# A nanobody against the helical face of CutA

Target, the bacterial divalent-cation tolerance protein CutA: MSEHYVLFITTGSKEEADKISRGLVEDKLAFCVNAIPGIQSTYYWEGKIHVDEEFLLIVKTRKDRYDALETWVKINHSYEVPEIIALPIEQGLPAYLSGIDDWVTKKE

Starting nanobody: EVQLVESGGGQVETGGSLRLSCQASGSPFSDYVMAWFRQRPGKEREFVATINRDGDIPTYGSSVKGRFTISRDNAKSTVYLQMNSLKPEDTAVYYCYADLGLYSSWGQGTQVTVSS

The predicted pose of the binder on its target:
């Protein structure tokens, strides 16, 4: 099975997107985070349909870092139930995948 | 629900060591991802370390740079944080955290003070 995950996380503001993106990389929970502004989110919550502008974070890490990453995001995200979903990376450039491994498993 | 009790905090000189423990009760300990966070005076809560359910995959925050070691003993329902080469910047309240997906629990915290 795949050793690497791509995750999707949504945030409601640029400030939060920046905080989460930086924190995940600095704490070696992710190798790279792309932040996409200006997404439109349509969702059902508390009996109503909502439409909001949000940020989408695309996060690359190892499968075995998922639990730690999820825990970190739950504590640092403003939403009580943040969107955090993961897909396995089926294939990737070997040098890029090695970069993920090197960063998140670095022991210093 | 799981209940968490930290111990091992105290005052220590720069360069010293402390070992924190977090005793869990109330639910199967082996089902939880366990973590340590800390809150320094006037700062936001900071990630310190996590350990997976089996105890074989630790992760660490950048600020502890190989000085801290997290481990767990599932038979004793205990997670540990060994803190070596302590610096004044490590002064904080250290919190144990248990994560079971939809449920989570915090300990009450234990104070660590590192003097110059």
């Amino acid at each position: 099975m795949s050793e690497h995950y791509v995750l999707f996380i949504t945030t409601g503001s640029k400030e939060e997107a920046d905080k989460i993106s930086r924190g995940l990389v600095e704490d070696k929970l992710a190798f790279c985070v792309n932040a996409i502004p200006g997404i439109q989110s349509t969702y059902y919550w508390e009996g109503k349909i909502h439409v909001d502008e949000e940020f989408l974070l695309i996060v690359k890490t190892r499968k075995d870092r998922y639990d730690a990453l999820e825990t970190w995001v739950k504590i640092n995200h403003s939403y009580e139930v943040p969107e955090i979903i993961a897909l396995p990376i089926e294939q990737g450039l070997p040098a890029y995948l090695s970069g993920i491994d090197d960063w998140v498993t670095k022991k210093e | 629900e799981v209940q968490l009790v930290e111990s091992g905090g105290g005052q220590v000189e720069t360069g010293g060591s402390l070992r924190l423990s977090c005793q869990a009760s109330g639910s199967p300990f082996s089902d939880y991802v366990m973590a340590w966070f800390r809150q320094r005076p006037g700062k936001e809560r900071e990630f310190v370390a996590t350990i997976n359910r089996d105890g074989d995959i630790p992760t660490y925050g950048s600020s502890v740079k190989g000085r801290f070691t997290i481990s767990r003993d599932n038979a004793k329902s205990t997670v540990y944080l060994q803190m070596n080469s302590l610096k004044p910047e490590d002064t904080a309240v250290y919190y144990c955290y248990a994560d079971l997906g939809l449920y989570s629990s915090w300990g009450q915290g234990t104070q660590v003070t590192v003097s110059s």

The site was mostly helical, spanning CutA D64 to N76, with K19, E26 to L29 and a few C-terminal residues alongside. At the start, nanobody F37, Y97 and W106 gathered around CutA I75, and F47 lay against CutA D27, L29 and W72. Nanobody E44, R53 and D99 formed salt bridges with CutA K19, D67 and K74, respectively.

All structures, and every gain, loss or lack of change described here, were computational estimates rather than measurements. Numbering is sequential along each chain, not an antibody scheme. Each candidate was built from and compared with the reference, the best design up to that point.

## CDR3 and CDR2 along the helix

The first candidate, Y97->W with G101->L in CDR3, ranked lower than the starting design. Nanobody Y97 had rested on CutA T71 and I75, and the G101 backbone had hydrogen-bonded to CutA K74. Both replacements added bulk that may have been hard to fit, but the candidate could not be placed reliably on the target.

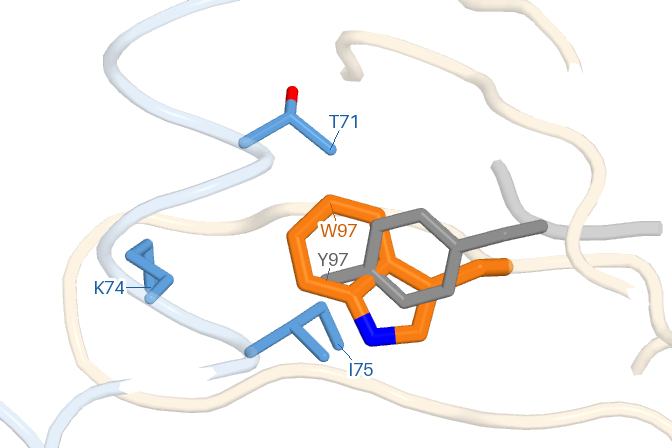
Y97->W beside CutA T71, K74 and I75, with the old side chain gray, the new one orange and target residues blue. In every panel, a dashed line is a polar contact in that particular model; the discussion ignores those that don't recur across predictions.

Combining T59->H in CDR2 with Y97->L and G101->H ranked far higher, and this became the reference. T59 had touched only CutA A68. The longer histidine packed against CutA K28, L29, R65 and A68, and hydrogen-bonded to R65 and the backbone of D27 and K28. Nanobody L97 kept the contact with CutA I75 but let go of T71, while H101 retained the backbone bond to CutA K74 and added a hydrogen bond to E70. H59 gained the most contacts, although the replacements shared the credit.

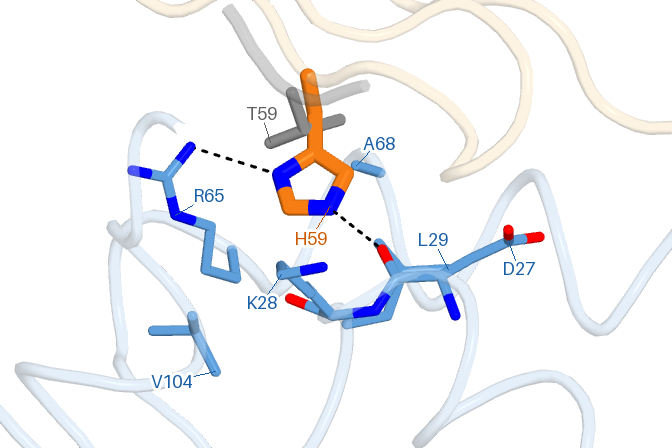
T59->H among CutA D27, K28, L29, R65 and A68.

H59->T, L97->Y and H101->S together ranked far worse, with no dependable binding geometry. They restored two starting residues and removed the rings that had reached CutA's D27 to L29 stretch and E70. Threonine and serine were probably too short to stand in for histidine.

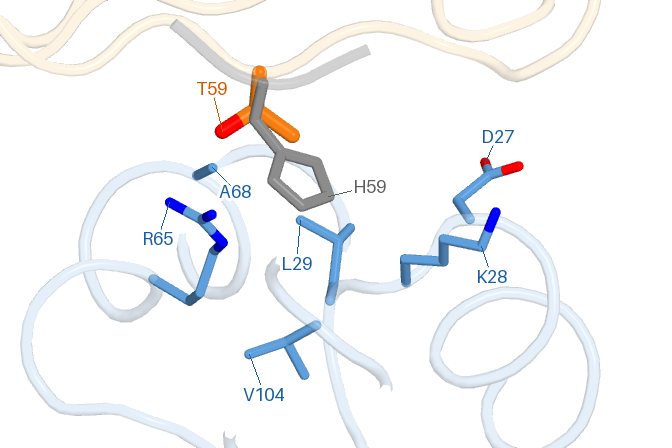
H59->T near CutA D27, K28, L29, R65 and A68.

F29->L in CDR1 with S104->I in CDR3 was predicted to boost binding, and both were carried forward. Nanobody position 29 had no stable contact with the target in either form. S104 had only grazed CutA K74, whereas isoleucine settled against K74 and I75. Added nonpolar contact was the likely benefit, though an indirect effect of L29 could not be excluded.

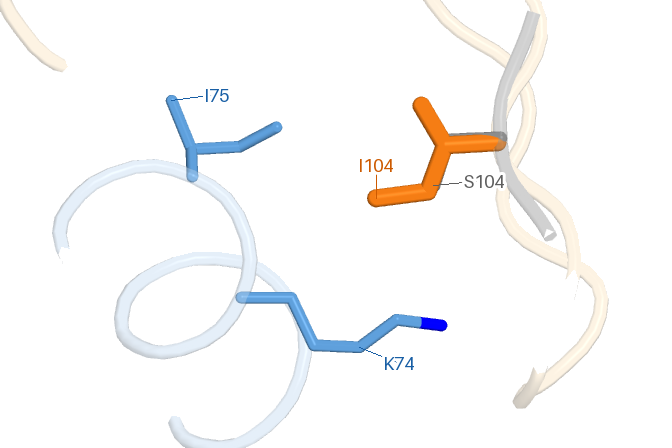
S104->I next to CutA K74 and I75.

## Around CutA D67, K74 and I75

The candidate with V33->Q in CDR1 and L97->H ranked much lower. Nanobody V33 had lain against CutA D67, and L97 against I75. No trustworthy complex emerged, but putting polar groups into these packing positions may have cost more in lost hydration than it returned.

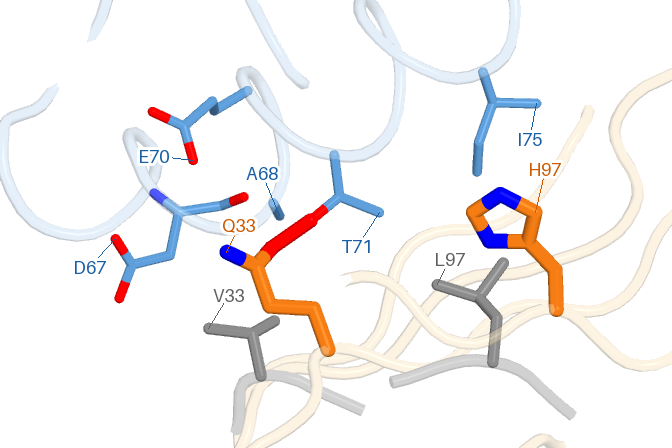
V33->Q and L97->H facing CutA D67, T71 and I75.

P58->T in CDR2 with D99->E was predicted to diminish binding greatly. Nanobody P58 had only brushed CutA R65. D99 had hydrogen-bonded to CutA T71 and paired with K74, while sitting close to the like-charged E70. A longer acid might have disturbed that fit, and losing proline might have loosened CDR2; the placement was too uncertain to tell.

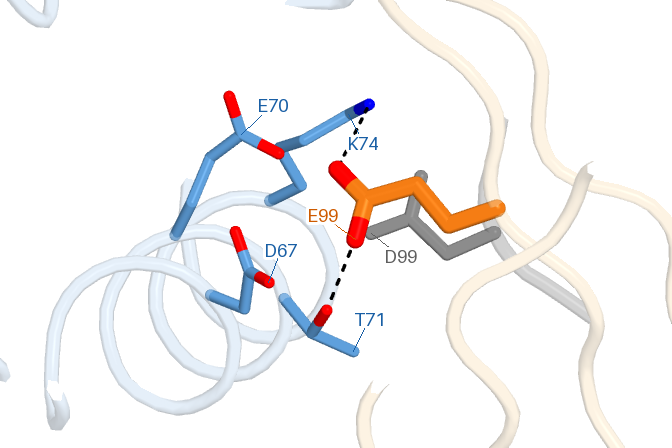
D99->E near CutA E70, T71 and K74.

With L102->R and Y103->R, the nanobody ranked worse. Both CDR3 positions made only glancing contact with CutA K74, before and after. Elsewhere, nanobody H59 lost its packing on CutA A68 and I57 picked up D64. Extra positive charge near a lysine was a plausible penalty, though the contacts gave no clear explanation.

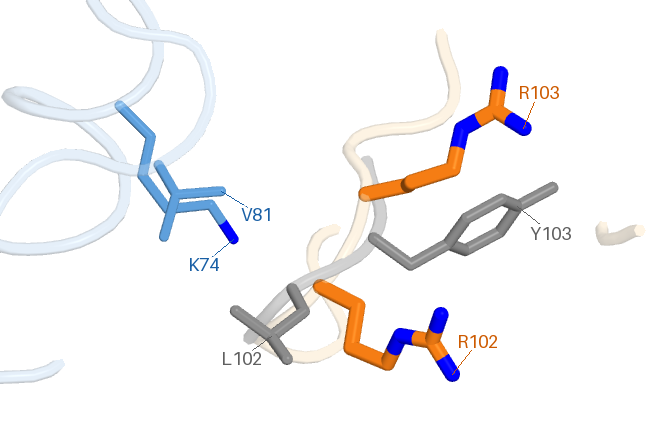
L102->R and Y103->R with CutA K74 and V81.

Pairing L97->H with Y103->I ranked far lower and left the binding mode unresolved. Nanobody Y103 had been marginal at CutA K74, whereas L97 had packed against I75. This second poor result with H97 suggested that a polar ring suited that nonpolar spot badly, although it was never tested alone.

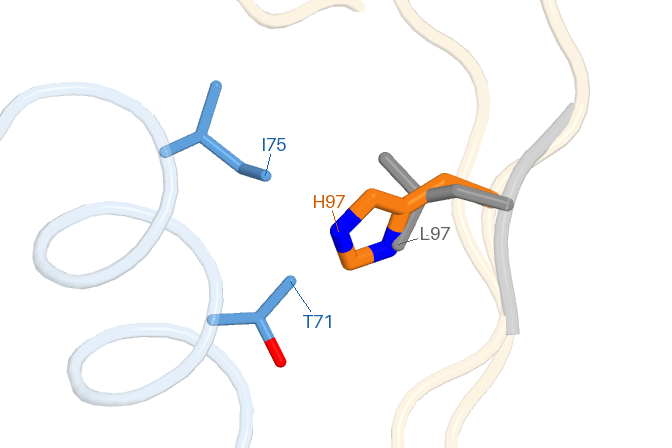
L97->H, laid onto the earlier design's pose, beside CutA T71 and I75.

## CDR2 between CutA L29 and A68

A large predicted drop in binding followed H59->D with L102->F, and no reliable complex was obtained. Nanobody L102 had scarcely met the target, but H59 had linked CutA's D27 to L29 stretch with R65 and A68. Aspartate might have attracted R65, yet it lacked the ring's packing surface and could not donate hydrogen bonds to backbone carbonyls.

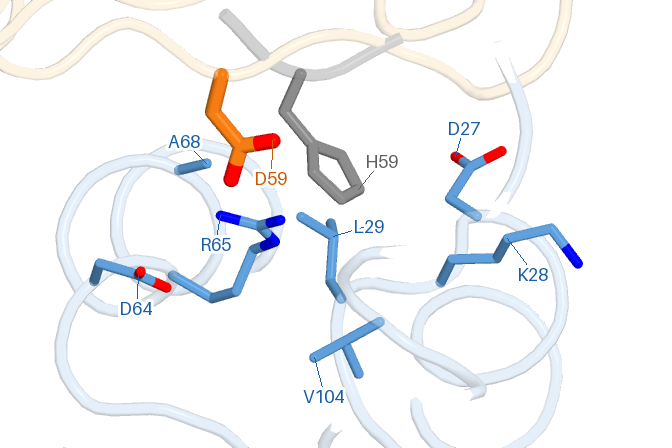
H59->D among CutA D27, K28, L29, R65 and A68.

P58->W with H59->E also ranked far worse, again without a credible placement. Glutamate had more reach than aspartate but the same chemical shortcomings, and it would have brought negative charge toward CutA D27. The large tryptophan, replacing a proline at the edge of CutA R65, may also have distorted CDR2.

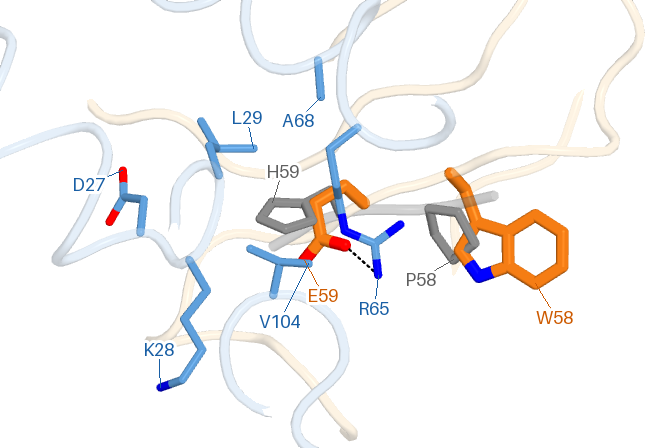
H59->E and P58->W near CutA D27, K28, L29 and R65.

The CDR2 pair T50->I and P58->T ranked much lower. Nanobody I50 kept threonine's contact with CutA A68 and extended to T71, while T58 lost the faint touch on R65. Nanobody I57 and K65 gained contacts with CutA D64 and E108, but H59 came off A68 and S62 lost a backbone hydrogen bond to D27. The added packing may have come at the price of a shifted CDR2.

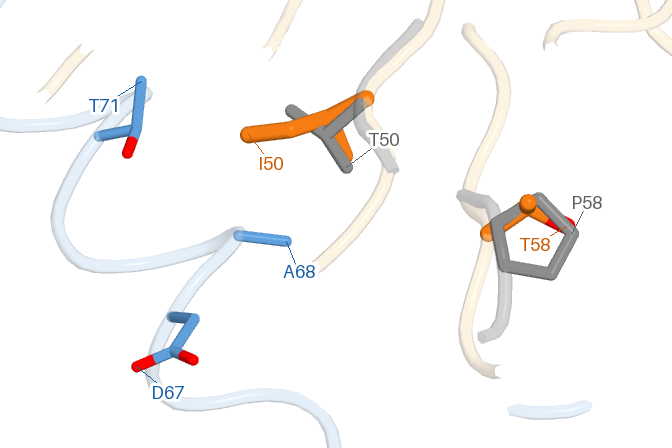
T50->I and P58->T beside CutA D67, A68 and T71.

## The charged face at CutA E70 and K74

H59->T with D99->N was predicted to diminish binding sharply. Threonine retained only the contact with CutA A68, giving up histidine's hydrogen bonds and wider packing. Nanobody N99 lost the salt bridge but hydrogen-bonded to CutA E70, T71 and K74. The stripped contacts at position 59 looked the likelier cause.

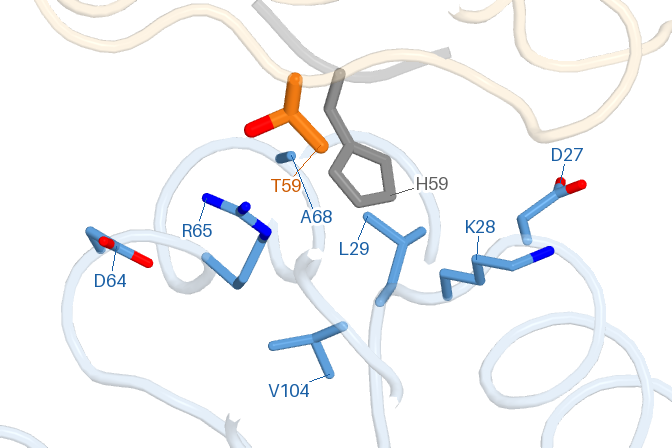
H59->T near CutA D27, K28, L29, R65 and A68.

The candidate carrying R53->A, D99->Y and H101->F ranked far worse and could not be positioned with confidence. It removed the side chains that had formed salt bridges with CutA D67 and K74. It also put bulky aromatics along a polar surface, at position 99 and where H101 had bonded to K74 through its backbone. Any of these could have contributed.

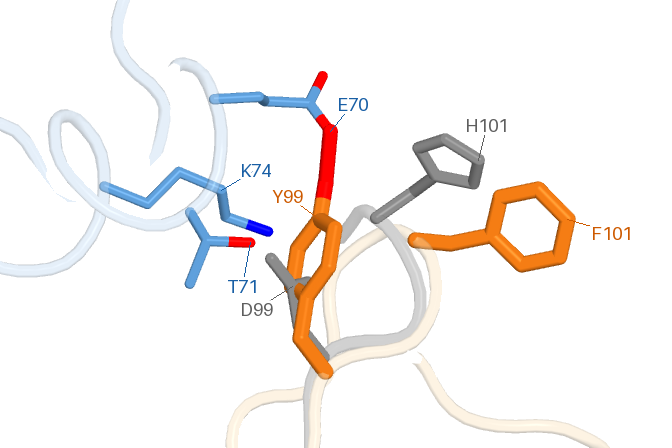
D99->Y and H101->F facing CutA E70, T71 and K74.

D99->N with L100->D ranked higher and became the reference. Nanobody D99 had paired with CutA K74 while crowding the negative E70. The neutral amide, able to both donate and accept, hydrogen-bonded to E70, T71 and K74, plausibly relieving that repulsion. Nanobody T50 also gained packing on CutA T71. Position 100 held no lasting target contact either way, so its share was unknown. The result reinforced the suspicion that losing H59 had hurt the earlier N99 candidate.

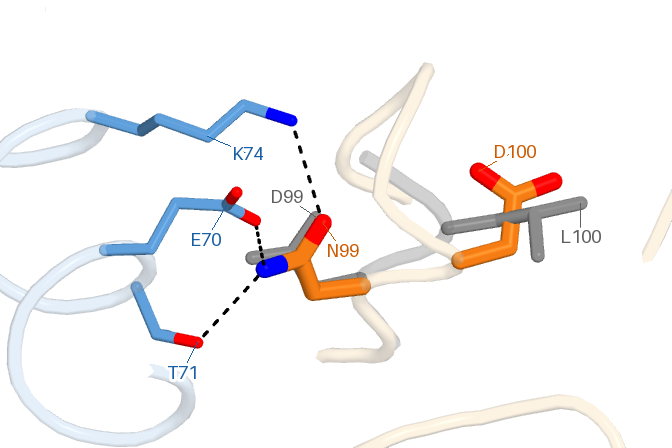
D99->N and L100->D with CutA E70, T71 and K74.

N99->G with I104->F ranked far lower, and its binding geometry was uncertain. Glycine removed the amide that had bonded to CutA E70, T71 and K74. Phenylalanine may also have been too large for the space that isoleucine had filled against K74 and I75.

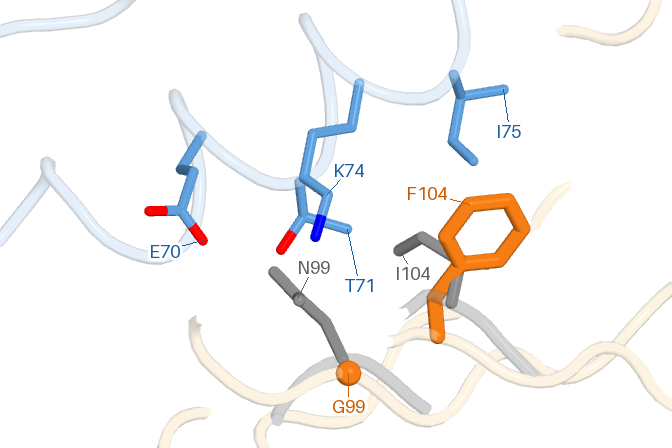
I104->F and N99->G, laid onto the earlier design's pose, near CutA E70, T71, K74 and I75.

L102->Q with I104->V ranked about level with the reference, which was kept. Nanobody L102 by now hydrogen-bonded to CutA K74 through its backbone, and glutamine did the same. Valine preserved isoleucine's packing on CutA K74 and I75, consistent with either branched side chain sufficing.

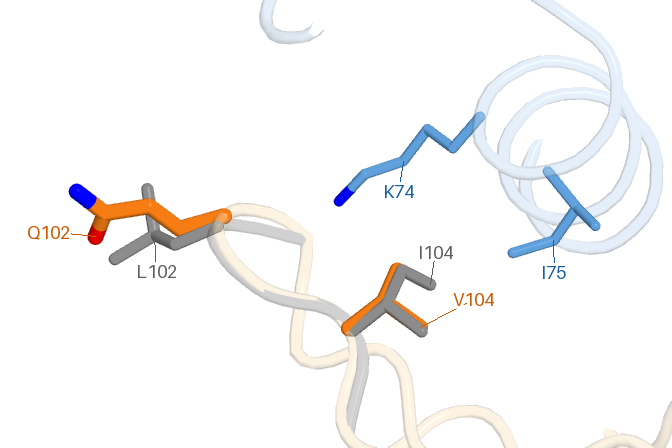
I104->V and L102->Q beside CutA K74 and I75.

## The assembled interface

The best design carried F29->L, T59->H, Y97->L, D99->N, L100->D, G101->H and S104->I. It ranked far higher than the start, and its interface was predicted with confidence.

Final nanobody: EVQLVESGGGQVETGGSLRLSCQASGSPLSDYVMAWFRQRPGKEREFVATINRDGDIPHYGSSVKGRFTISRDNAKSTVYLQMNSLKPEDTAVYYCLANDHLYISWGQGTQVTVSS

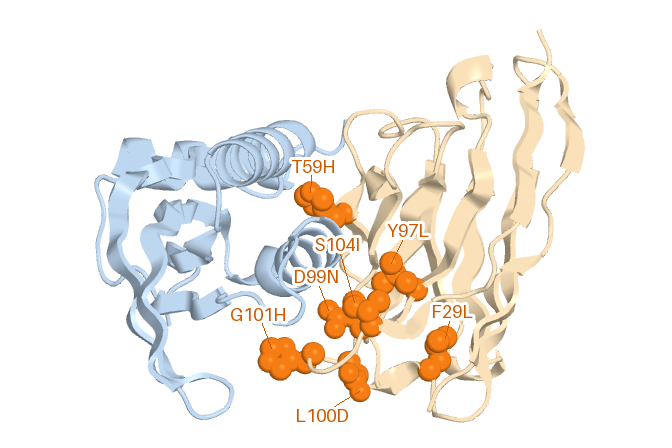
The final complex, with CutA pale blue, the nanobody pale orange and side chains that differ from the start as orange spheres.

## What the predictions favored

Since replacements were always combined, these preferences were inferences. In CDR2, the predictions favored histidine at nanobody position 59, packing and hydrogen-bonding between CutA's D27 to L29 stretch and R65, with P58 and T50 left in place. Around CutA I75 they favored moderate aliphatic side chains, leucine at nanobody 97 and isoleucine or valine at 104, alongside framework F37 and W106. Opposite CutA E70, T71 and K74 they favored versatile hydrogen-bonding groups, nanobody N99 and H101. The framework contacts of E44 with CutA K19, F47 with W72 and S62 with D27 were present in the final model but went untested.

The predictions argued against threonine or acids at nanobody 59, aromatic rings at 97, and a longer acid, tyrosine or glycine at 99. They also disfavored phenylalanine at 104 and paired arginines at 102 and 103, next to CutA K74.